# Redesigning an antibody against a Pasteurella immunity protein

The target is a self-protective colicin-like immunity protein from Pasteurella, or possibly one domain of it. The site is a largely helical surface that mixes hydrophobic patches with acidic and basic side chains. The binder is an antibody Fv. All structures and binding effects described here are computed, and none has been measured.

Target: MVTPLIQFAIDFDKGKVSAFDFSDQYLDMWNSGDKTIGKHDKETGLVAAKIRSACDDYYPGDNYMIDENQFREEVRQYLSEINH

Starting antibody: VH: QVQLPESGPRLVKPSETLSLTCSVSGESINNESYGWTWIRQHPGKGLEWIGNIYPSRSTYYSPSLKTRLTISIDTSKNQFYLRLNSATAADTAVYYCARIEVHYTPSGKILAWIDVWGQGTTVTVSS VL: DIVMTQSPLSLPVTPGEPASISCRSSQSLPPRRQNINLDWYLQKPGQSPQLLIYLAVLLASGVPDRFSGSGSGTYFTLKISRVEAEDVGVYYCMQLSQNLLTFGQGTKVEIK

Modelled complex:
Amino acid sequence: MVTPLIQFAIDFDKGKVSAFDFSDQYLDMWNSGDKTIGKHDKETGLVAAKIRSACDDYYPGDNYMIDENQFREEVRQYLSEINH
Amino acid sequence: QVQLPESGPRLVKPSETLSLTCSVSGESINNESYGWTWIRQHPGKGLEWIGNIYPSRSTYYSPSLKTRLTISIDTSKNQFYLRLNSATAADTAVYYCARIEVHYTPSGKILAWIDVWGQGTTVTVSS
Amino acid sequence: DIVMTQSPLSLPVTPGEPASISCRSSQSLPPRRQNINLDWYLQKPGQSPQLLIYLAVLLASGVPDRFSGSGSGTYFTLKISRVEAEDVGVYYCMQLSQNLLTFGQGTKVEIK
Repeated sequence: MVTPLIQFAIDFDKGKVSAFDFSDQYLDMWNSGDKTIGKHDKETGLVAAKIRSACDDYYPGDNYMIDENQFREEVRQYLSEINH
Repeated sequence: QVQLPESGPRLVKPSETLSLTCSVSGESINNESYGWTWIRQHPGKGLEWIGNIYPSRSTYYSPSLKTRLTISIDTSKNQFYLRLNSATAADTAVYYCARIEVHYTPSGKILAWIDVWGQGTTVTVSS
Repeated sequence: DIVMTQSPLSLPVTPGEPASISCRSSQSLPPRRQNINLDWYLQKPGQSPQLLIYLAVLLASGVPDRFSGSGSGTYFTLKISRVEAEDVGVYYCMQLSQNLLTFGQGTKVEIK
């Protein structure tokens, strides 16, 4: 149920990782292998994909992207869609 | 258990309107989690997207077809429709209706894929 | 207008061997705005298409583990680790961008 990507997002939600480091490393983890994503678990995989979409939107100083507060809130909301 | 049978005339004369119905069973066409799409496949060719409609009635059409194309929903019948005006022989194809599973982000991005396909119906446009 | 280009278009395979199909989008985006709305469909002979992989990497229900998807942005790959006879058919990628859907040309997989 809890995959490496989801655990990393939980750590971010708990304030253990900076938003920039989280966004950058999350994208690297997504691209690096199928064992980090939970490809057979639709609920977990979909949450991981939604968090990836938020990472794509987070870019400090860009008017067309979300800021850190919105980024953290979106991640928290997506994590609430699964039991963890 | 969700089924999407397509129906309508199998032969359409050139210049007339091609009209198809997709009858949705096992799911409400008004469920906001889903969108509805038409796709076609010309003889011996690949898949071609026609257009989408959502419970909001928002529609999105293939640029190549949009001047001739209308897609609509009738919630009381749990059906959606394809209407393609001014048919030509180039519209001869197998037509599929299908269901799109849809998820929205707070920023308005969409995550979506086709999860259920109809069996397809062949329409021939010929004199 | 997005064009999805599949390679190869024809893929003869021997059962038990691996297979790989690529799909490239003509859409160009900055590195941190990569699209993952890329799905793979299989149309077996005489059948409607069926979903195999959604959001580039997730397996549809009932799809066996020998199938995998990868990629983001403009380049995506479907792999079959050990091809079986029932895997024959035409594989299509499809991308959603700006509420428009675009299919690749298809890759016909058949037994040598």

The prefixes H: and L: mark the antibody's heavy and light chains, each numbered sequentially, and unprefixed residues belong to the target. Every mutant is built from the running best and compared with it, beginning with the starting antibody.

## H:Phe101 and H:Phe106

What happens with phenylalanine in place of both H:Glu101 and H:Pro106 in CDR-H3? The mutant underperforms badly in silico. The salt bridge from H:Glu101 to Lys42 gives way to packing on Leu46, while H:Phe106 keeps Glu74 but loses Tyr78. The pose shifts, suggesting that the rings fit poorly.

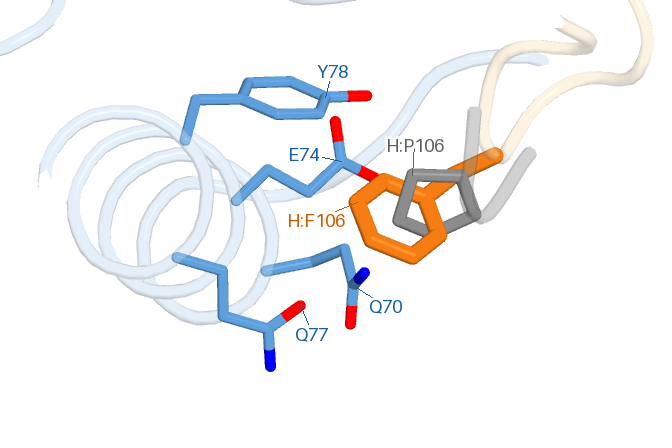
Phenylalanine in place of H:Pro106 near Glu74 and Tyr78, with the old side chain gray, the new one orange and target residues blue. Dashes in these pictures mark polar contacts in a single prediction; a bond that most other predictions lack is treated as absent in the text.

## H:Arg103 and L:Gln58

How about arginine in place of H:His103 and glutamine in place of L:Leu58 in CDR-L2? A large loss is predicted. The histidine lies against Leu46 and the leucine against Lys39 and Gly45. More polar replacements may suit these surfaces poorly, but the mutant has no reliable pose to inspect.

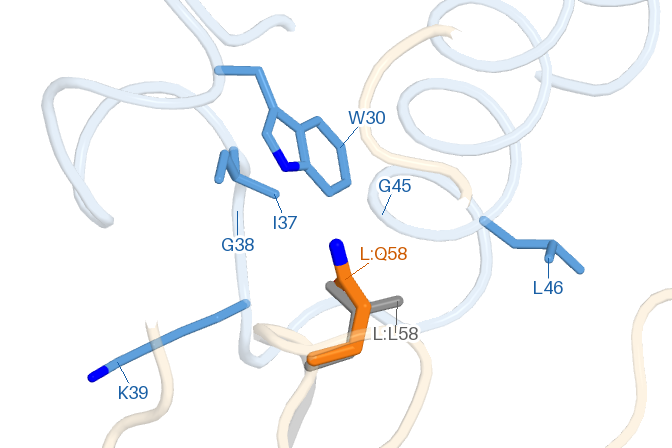
Glutamine in place of L:Leu58, overlaid on the earlier pose near Lys39 and Gly45.

## H:Trp103, H:Tyr107, H:Asp111 and L:Glu59

What follows from tryptophan in place of H:His103, tyrosine in place of H:Ser107, aspartate in place of H:Leu111 and glutamate in place of L:Leu59? This is expected to be a much weaker binder. As the pose shifts, the tryptophan trades Leu46 for Ala49 and Lys50, and the tyrosine hydrogen-bonds to Gln70 and Glu74 instead of Asp57. The acids fail to replace the leucines' packing on Ala49, Lys39 and His40, and H:Lys109 loses its salt bridge to Asp57.

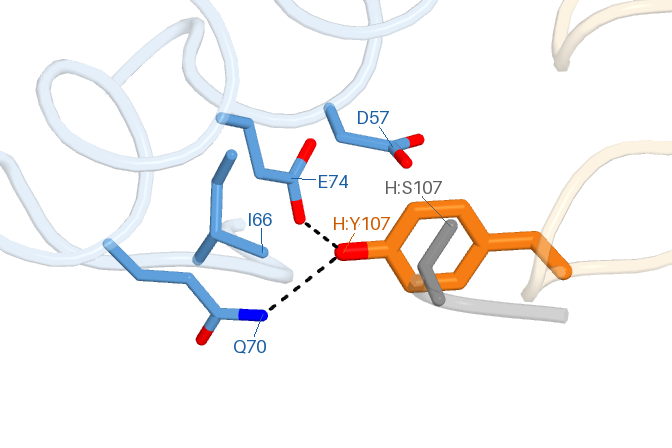
Tyrosine in place of H:Ser107, with Asp57, Gln70 and Glu74.

## H:Met105, H:Trp111, L:Trp36 and L:Trp58

What does extra bulk do, with methionine in place of H:Thr105 and tryptophan in place of H:Leu111, L:Ile36 and L:Leu58? It is expected to reduce affinity. H:Met105 and H:Trp111 reach Lys50, L:Trp36 keeps the isoleucine's partners, and L:Trp58 spreads onto Trp30 and Ile37. Yet H:Pro106 loses Glu74 and H:Ser107 loses Asp57, so added packing may come at the neighbors' expense.

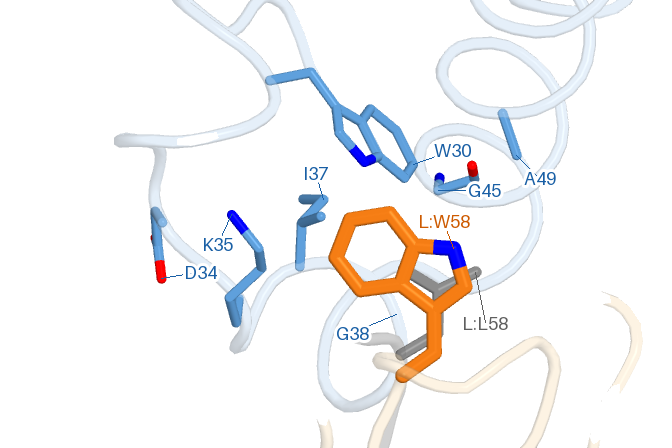
Tryptophan in place of L:Leu58, with Trp30, Ile37 and Gly45.

## H:Asp101, H:Ala111, L:Gln32 and L:Tyr57

And aspartate in place of H:Glu101, alanine in place of H:Leu111, glutamine in place of L:Arg32 and tyrosine in place of L:Val57? The combination is predicted to diminish binding sharply. The aspartate still pairs with Lys42, and the tyrosine still covers Trp30 and Ile37. The likelier culprits are the alanine, which leaves Ala49, and the glutamine. In CDR-L1, L:Arg32 packs on Leu27 and Tyr59 and hydrogen-bonds to Ser23 and the backbone of Cys55 and Tyr58, whereas glutamine holds no lasting contact.

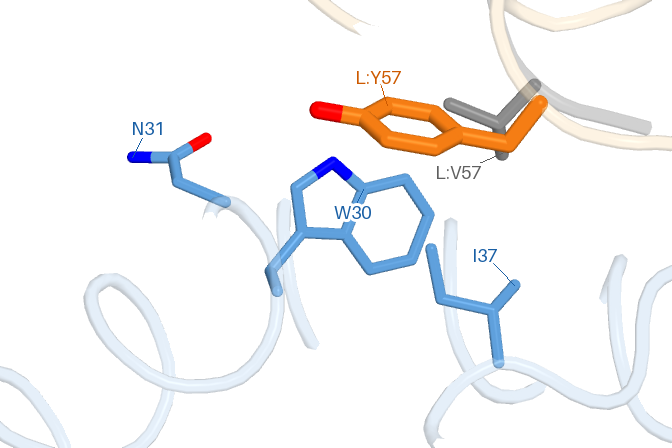
Tyrosine in place of L:Val57, beside Trp30 and Ile37.

## H:Lys101, H:Ser105, L:Lys32 and L:Arg55

What about lysine in place of H:Glu101 and L:Arg32, serine in place of H:Thr105 and arginine in place of L:Leu55? The predicted loss is large, and no dependable pose emerges. H:Lys101 might repel its former partner Lys42, and L:Arg55 would put a charge where leucine grazes Trp30, Leu46 and Ala49. Both explanations are inferences.

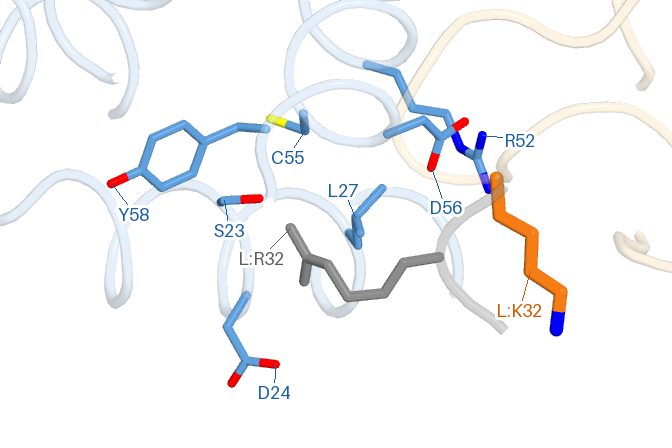
Lysine in place of L:Arg32, overlaid on the earlier pose near Ser23, Cys55 and Tyr58.

## L:Lys32 and L:Ala57

How does lysine in place of L:Arg32 fare with alanine in place of L:Val57? Predicted binding is about unchanged, and the running best stays. Lysine preserves the contacts with Ser23, Cys55 and Tyr59, while alanine keeps Trp30 but loses Ile37. This lysine is therefore unlikely to explain the previous mutant's result by itself.

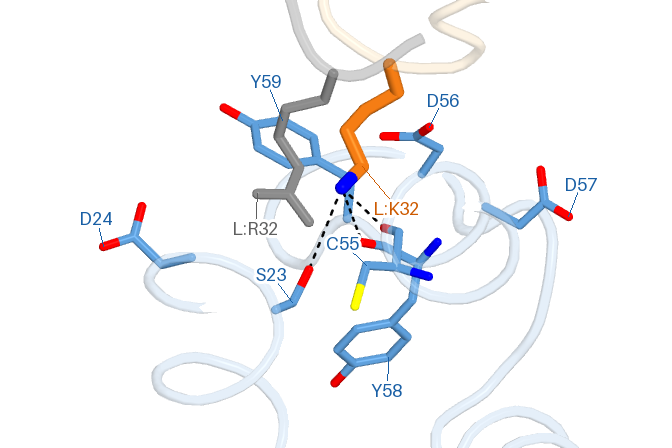
Lysine in place of L:Arg32, with Ser23, Cys55 and Tyr59.

## H:Ile111 and H:Leu113

What comes of isoleucine in place of H:Leu111 and leucine in place of H:Trp113? The pair underperforms in silico. Isoleucine packs on Lys50 instead of Ala49, and the smaller H:Leu113 brushes Lys42 but no longer Leu46. L:Ile36 also leaves Trp30, hinting that shape matters even when hydrophobic character is kept.

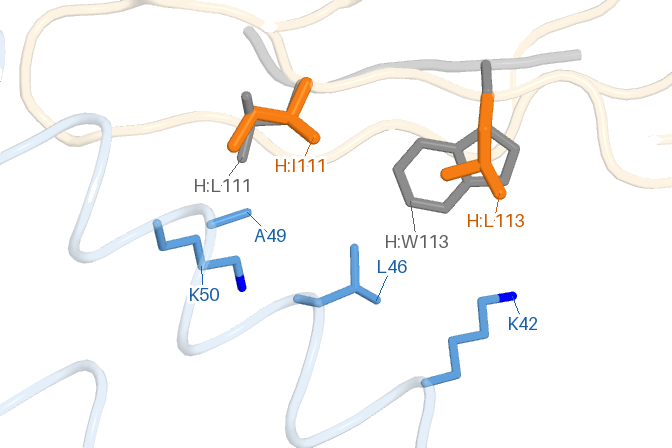
Isoleucine in place of H:Leu111 and leucine in place of H:Trp113, with Lys42, Leu46, Ala49 and Lys50.

## H:Gln111 and L:Tyr58

What if we have glutamine in place of H:Leu111 and tyrosine in place of L:Leu58? A weaker binder is expected. Glutamine stays on Ala49, and tyrosine adds packing on Trp30 and Ile37 and a hydrogen bond to the Ile37 backbone. The contacts do not explain the loss well, though burying a polar amide may be costly.

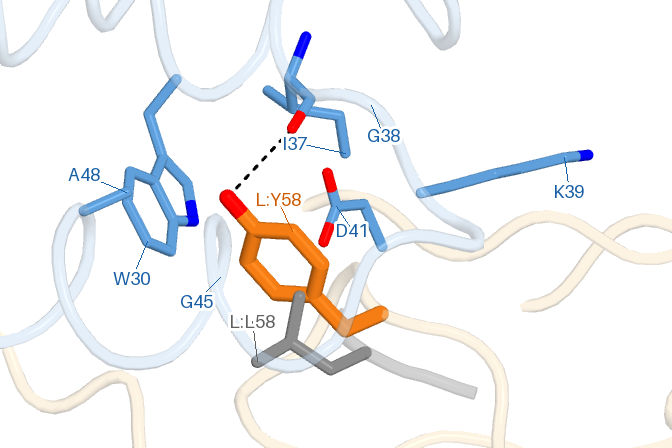
Tyrosine in place of L:Leu58, with Trp30, Ile37, Lys39 and Gly45.

## H:Asn103, H:Leu106, H:Arg111 and L:Gly54

Where do we land with asparagine in place of H:His103, leucine in place of H:Pro106, arginine in place of H:Leu111 and glycine in place of framework residue L:Tyr54? Together they are expected to reduce affinity. Asparagine keeps Leu46, and H:Leu106 adds Gln77 and a backbone hydrogen bond to Tyr78. Arginine swaps packing on Ala49 for a hydrogen bond to Ser53, and glycine drops a faint contact with Lys42. Their separate effects cannot be told apart.

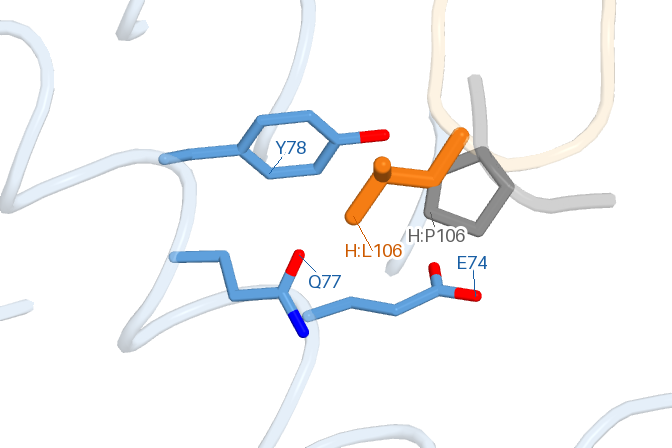
Leucine in place of H:Pro106, with Glu74, Gln77 and Tyr78.

## H:Ser105 and L:Asp54

What is the effect of serine in place of H:Thr105 and aspartate in place of L:Tyr54? They are predicted to diminish binding. Serine, like threonine, only skims Tyr78. Aspartate forms a salt bridge with Lys42, but H:Glu101 loses its own, so the new acid seems merely to take over an existing partner. L:Ile36 also slips off Trp30.

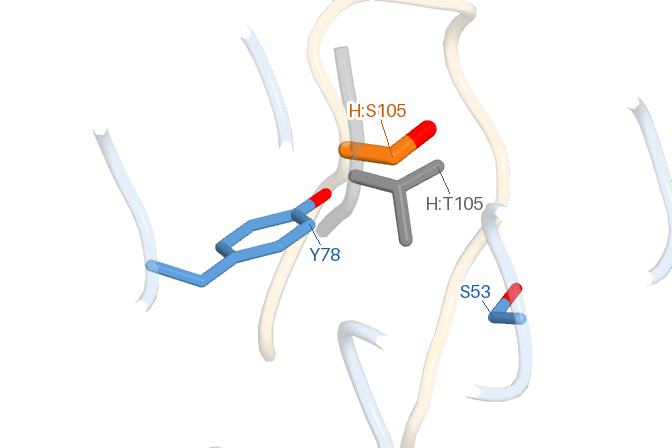
Serine in place of H:Thr105, with Ser53 and Tyr78.

## H:Arg111 and L:Glu32

How about arginine in place of H:Leu111 with glutamate in place of L:Arg32? The mutant underperforms by a wide margin in silico. H:Arg111 again trades Ala49 for Ser53, and L:Glu32 keeps none of the arginine's contacts. A negative charge is probably ill suited to a region lined with aspartates and backbone carbonyls.

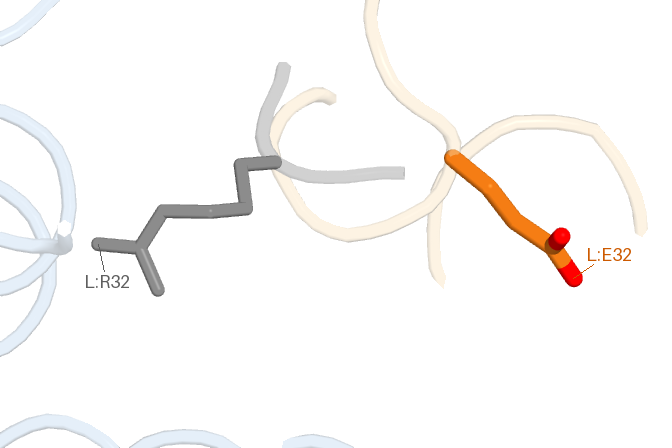
Glutamate in place of L:Arg32, with the old binder overlaid on the new pose and no target residue near enough to draw.

## H:Leu105, H:Lys111, L:Arg36 and L:Thr58

What happens with leucine in place of H:Thr105, lysine in place of H:Leu111, arginine in place of L:Ile36 and threonine in place of L:Leu58? A far weaker binder is expected, with no trustworthy pose. L:Ile36 packs on Trp30, Ala49 and Arg52, and H:Leu111 on Ala49. Positive charges here could disrupt that packing and repel Lys50 and Arg52.

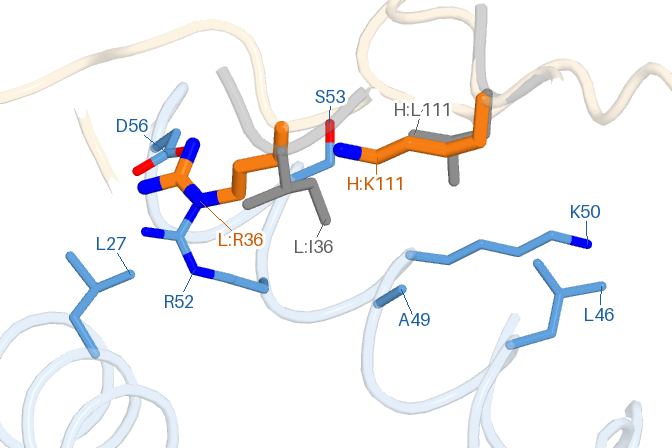
Arginine in place of L:Ile36 and lysine in place of H:Leu111, overlaid on the earlier pose near Ala49, Lys50 and Arg52.

## H:Trp101 and L:Tyr36

And tryptophan in place of H:Glu101 with tyrosine in place of L:Ile36? The result is a predicted loss. Tyrosine keeps Trp30 and Arg52 and hydrogen-bonds to the Ala49 backbone. Tryptophan, like phenylalanine before it, gives up Lys42 for Leu46, which H:His103 then loses. The ring seems to displace a neighbor while sacrificing a salt bridge.

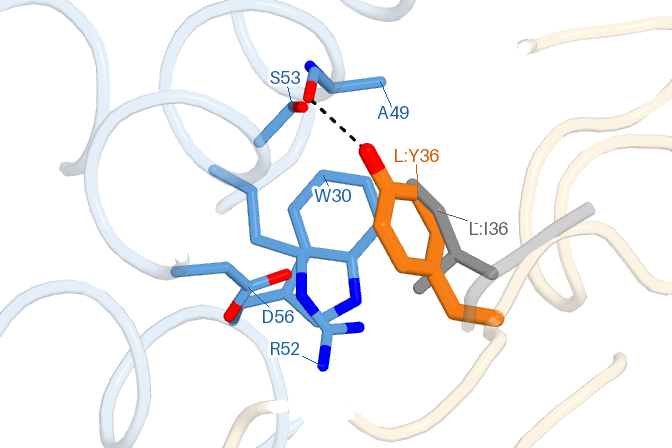
Tyrosine in place of L:Ile36, with Trp30, Ala49 and Arg52.

## H:Leu106 and L:Leu56

What follows from leucine in place of both H:Pro106 and L:Ala56? This mutant outperforms in silico and becomes the running best, so both changes carry forward. H:Leu106 keeps Glu74 and Tyr78, adds Gln77, and makes a backbone hydrogen bond to Tyr78, plausibly using the amide hydrogen that proline lacks. L:Leu56 grazes Trp30 and Asn31, where alanine had no steady contact. Nearby, L:Val57 gains Gly33, L:Leu58 gains Trp30, and L:Gly71 bonds to the Asn31 backbone. H:Leu106 made the same contacts in an earlier mutant that underperformed, so neither leucine can take sole credit.

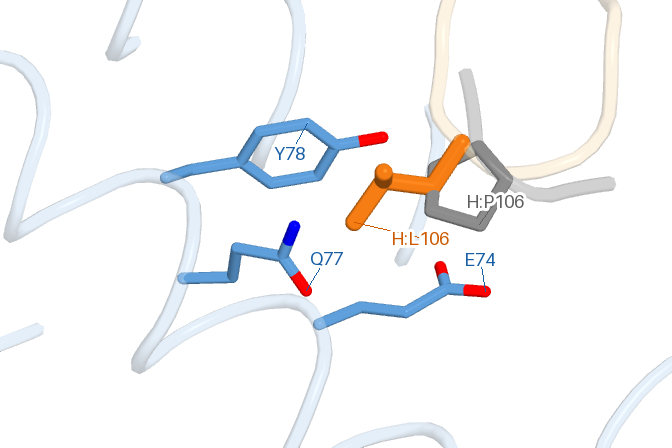
Leucine in place of H:Pro106, beside Glu74, Gln77 and Tyr78.

## H:Asn107, L:Phe36, L:Glu55 and L:Pro58

What about asparagine in place of H:Ser107, phenylalanine in place of L:Ile36, glutamate in place of L:Leu55 and proline in place of L:Leu58? They are expected to reduce affinity greatly, and no convincing pose is found. Glutamate would bring charge to the hydrophobic surface around Trp30, and proline could bend CDR-L2 while removing leucine's packing. The hydrogen bond from H:Ser107 to Asp57 may suffer too.

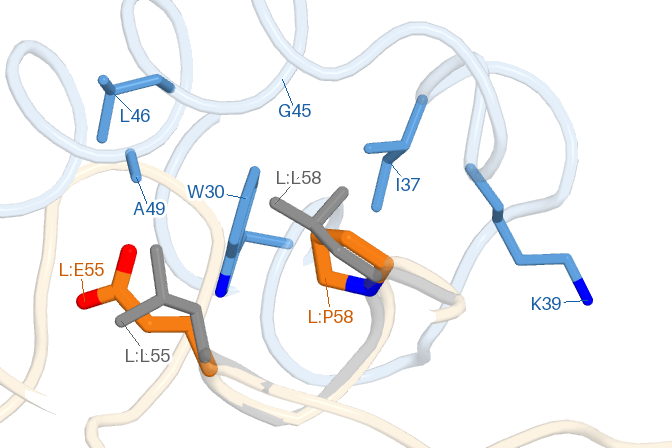
Proline in place of L:Leu58 and glutamate in place of L:Leu55, overlaid on the earlier pose near Trp30, Gly45 and Leu46.

## L:Lys32 and L:Leu36

What comes of lysine in place of L:Arg32 and leucine in place of L:Ile36? The mutant roughly ties in silico, and neither change is kept. In the running best, L:Arg32 now forms a salt bridge with Asp24. Lysine preserves this and the packing on Tyr59, though not the hydrogen bond to Tyr59. Leucine adds Trp30 to Ala49 and Arg52, but L:Leu58 loses Trp30, so the effects may cancel.

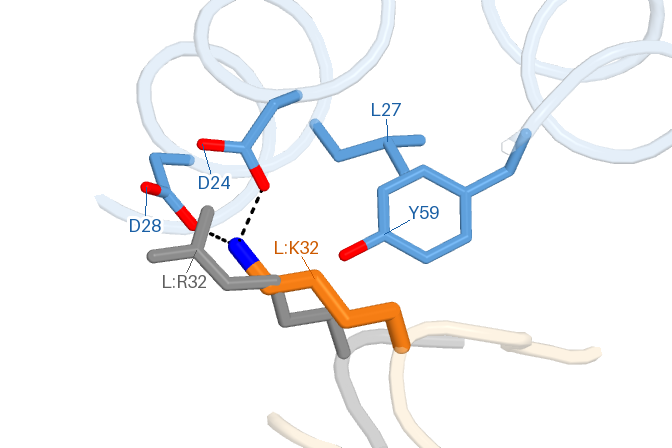
Lysine in place of L:Arg32, with Asp24 and Tyr59.

## L:Ser30, L:Lys32, L:Pro34 and L:Leu36

What if lysine in place of L:Arg32 and leucine in place of L:Ile36 are joined by serine in place of L:Pro30 and proline in place of L:Gln34? The set is predicted to boost binding and becomes the running best. L:Lys32 now bridges to Asp28 as well as Asp24, and its backbone bonds to Asn31. L:Pro34 packs on Asn31 and retains the backbone hydrogen bond to Arg52, while L:Leu36 adds Trp30 and Ser53. L:Ser30 makes no steady contact, where proline brushed Asp62, and H:Ser107 loses Asp57. Since the lysine and leucine alone only tied, the gain appears to need one or both of the other changes, perhaps because moving the proline reshapes CDR-L1.

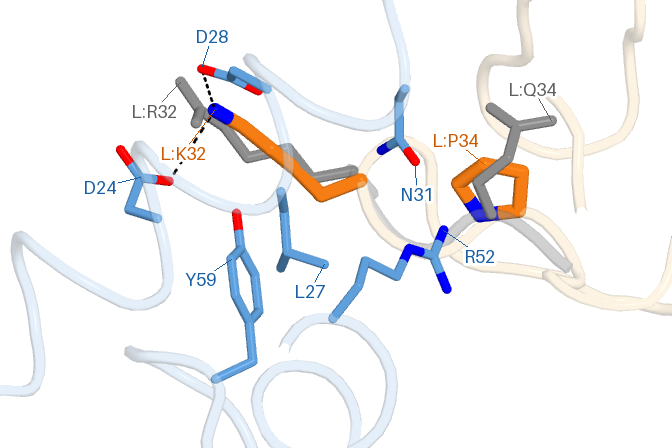
Lysine in place of L:Arg32 and proline in place of L:Gln34, with Asp24, Asp28, Asn31 and Arg52.

## The overall best

This last mutant is the overall best, combining H:Leu106, L:Ser30, L:Lys32, L:Pro34, L:Leu36 and L:Leu56. It is expected to be a much stronger binder than the starting antibody, and its interface is modelled with confidence.

Final antibody: VH: QVQLPESGPRLVKPSETLSLTCSVSGESINNESYGWTWIRQHPGKGLEWIGNIYPSRSTYYSPSLKTRLTISIDTSKNQFYLRLNSATAADTAVYYCARIEVHYTLSGKILAWIDVWGQGTTVTVSS VL: DIVMTQSPLSLPVTPGEPASISCRSSQSLSPKRPNLNLDWYLQKPGQSPQLLIYLLVLLASGVPDRFSGSGSGTYFTLKISRVEAEDVGVYYCMQLSQNLLTFGQGTKVEIK

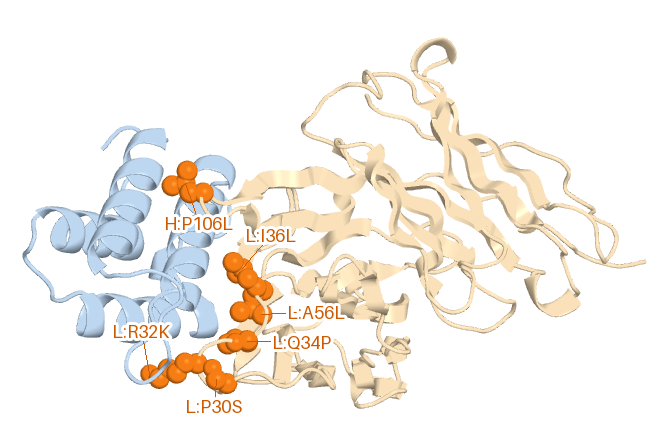
The whole final complex, with the target pale blue, the binder pale orange and side chains that differ from the start as orange spheres.

## What this target wants

The predictions favor aliphatic side chains over the surface from Trp30 to Ala49, supplied by L:Leu36, L:Val57, L:Leu58 and H:Leu111, with L:Leu56 against Asn31 and H:His103 against Leu46. H:Leu106 covers Glu74, Gln77 and Tyr78. Backbone hydrogen bonds from L:Pro34, L:Leu55, L:Leu59 and L:Gly71 help position the light chain.

Around this packing, they favor complementary charge: lysine or arginine at L:32 near Asp24 and Asp28, L:Arg33 for Asp62, H:Lys109 for Asp57 and H:Glu101 for Lys42.

They disfavor losing the positive charge at L:32, losing the acid at H:101, and placing charges or large rings at L:36, L:55 or H:111. Every mutant that replaces H:Leu111 or L:Leu58 underperforms in silico, even when it adds contacts. Because changes always come in groups, these preferences are inferred from patterns across mutants.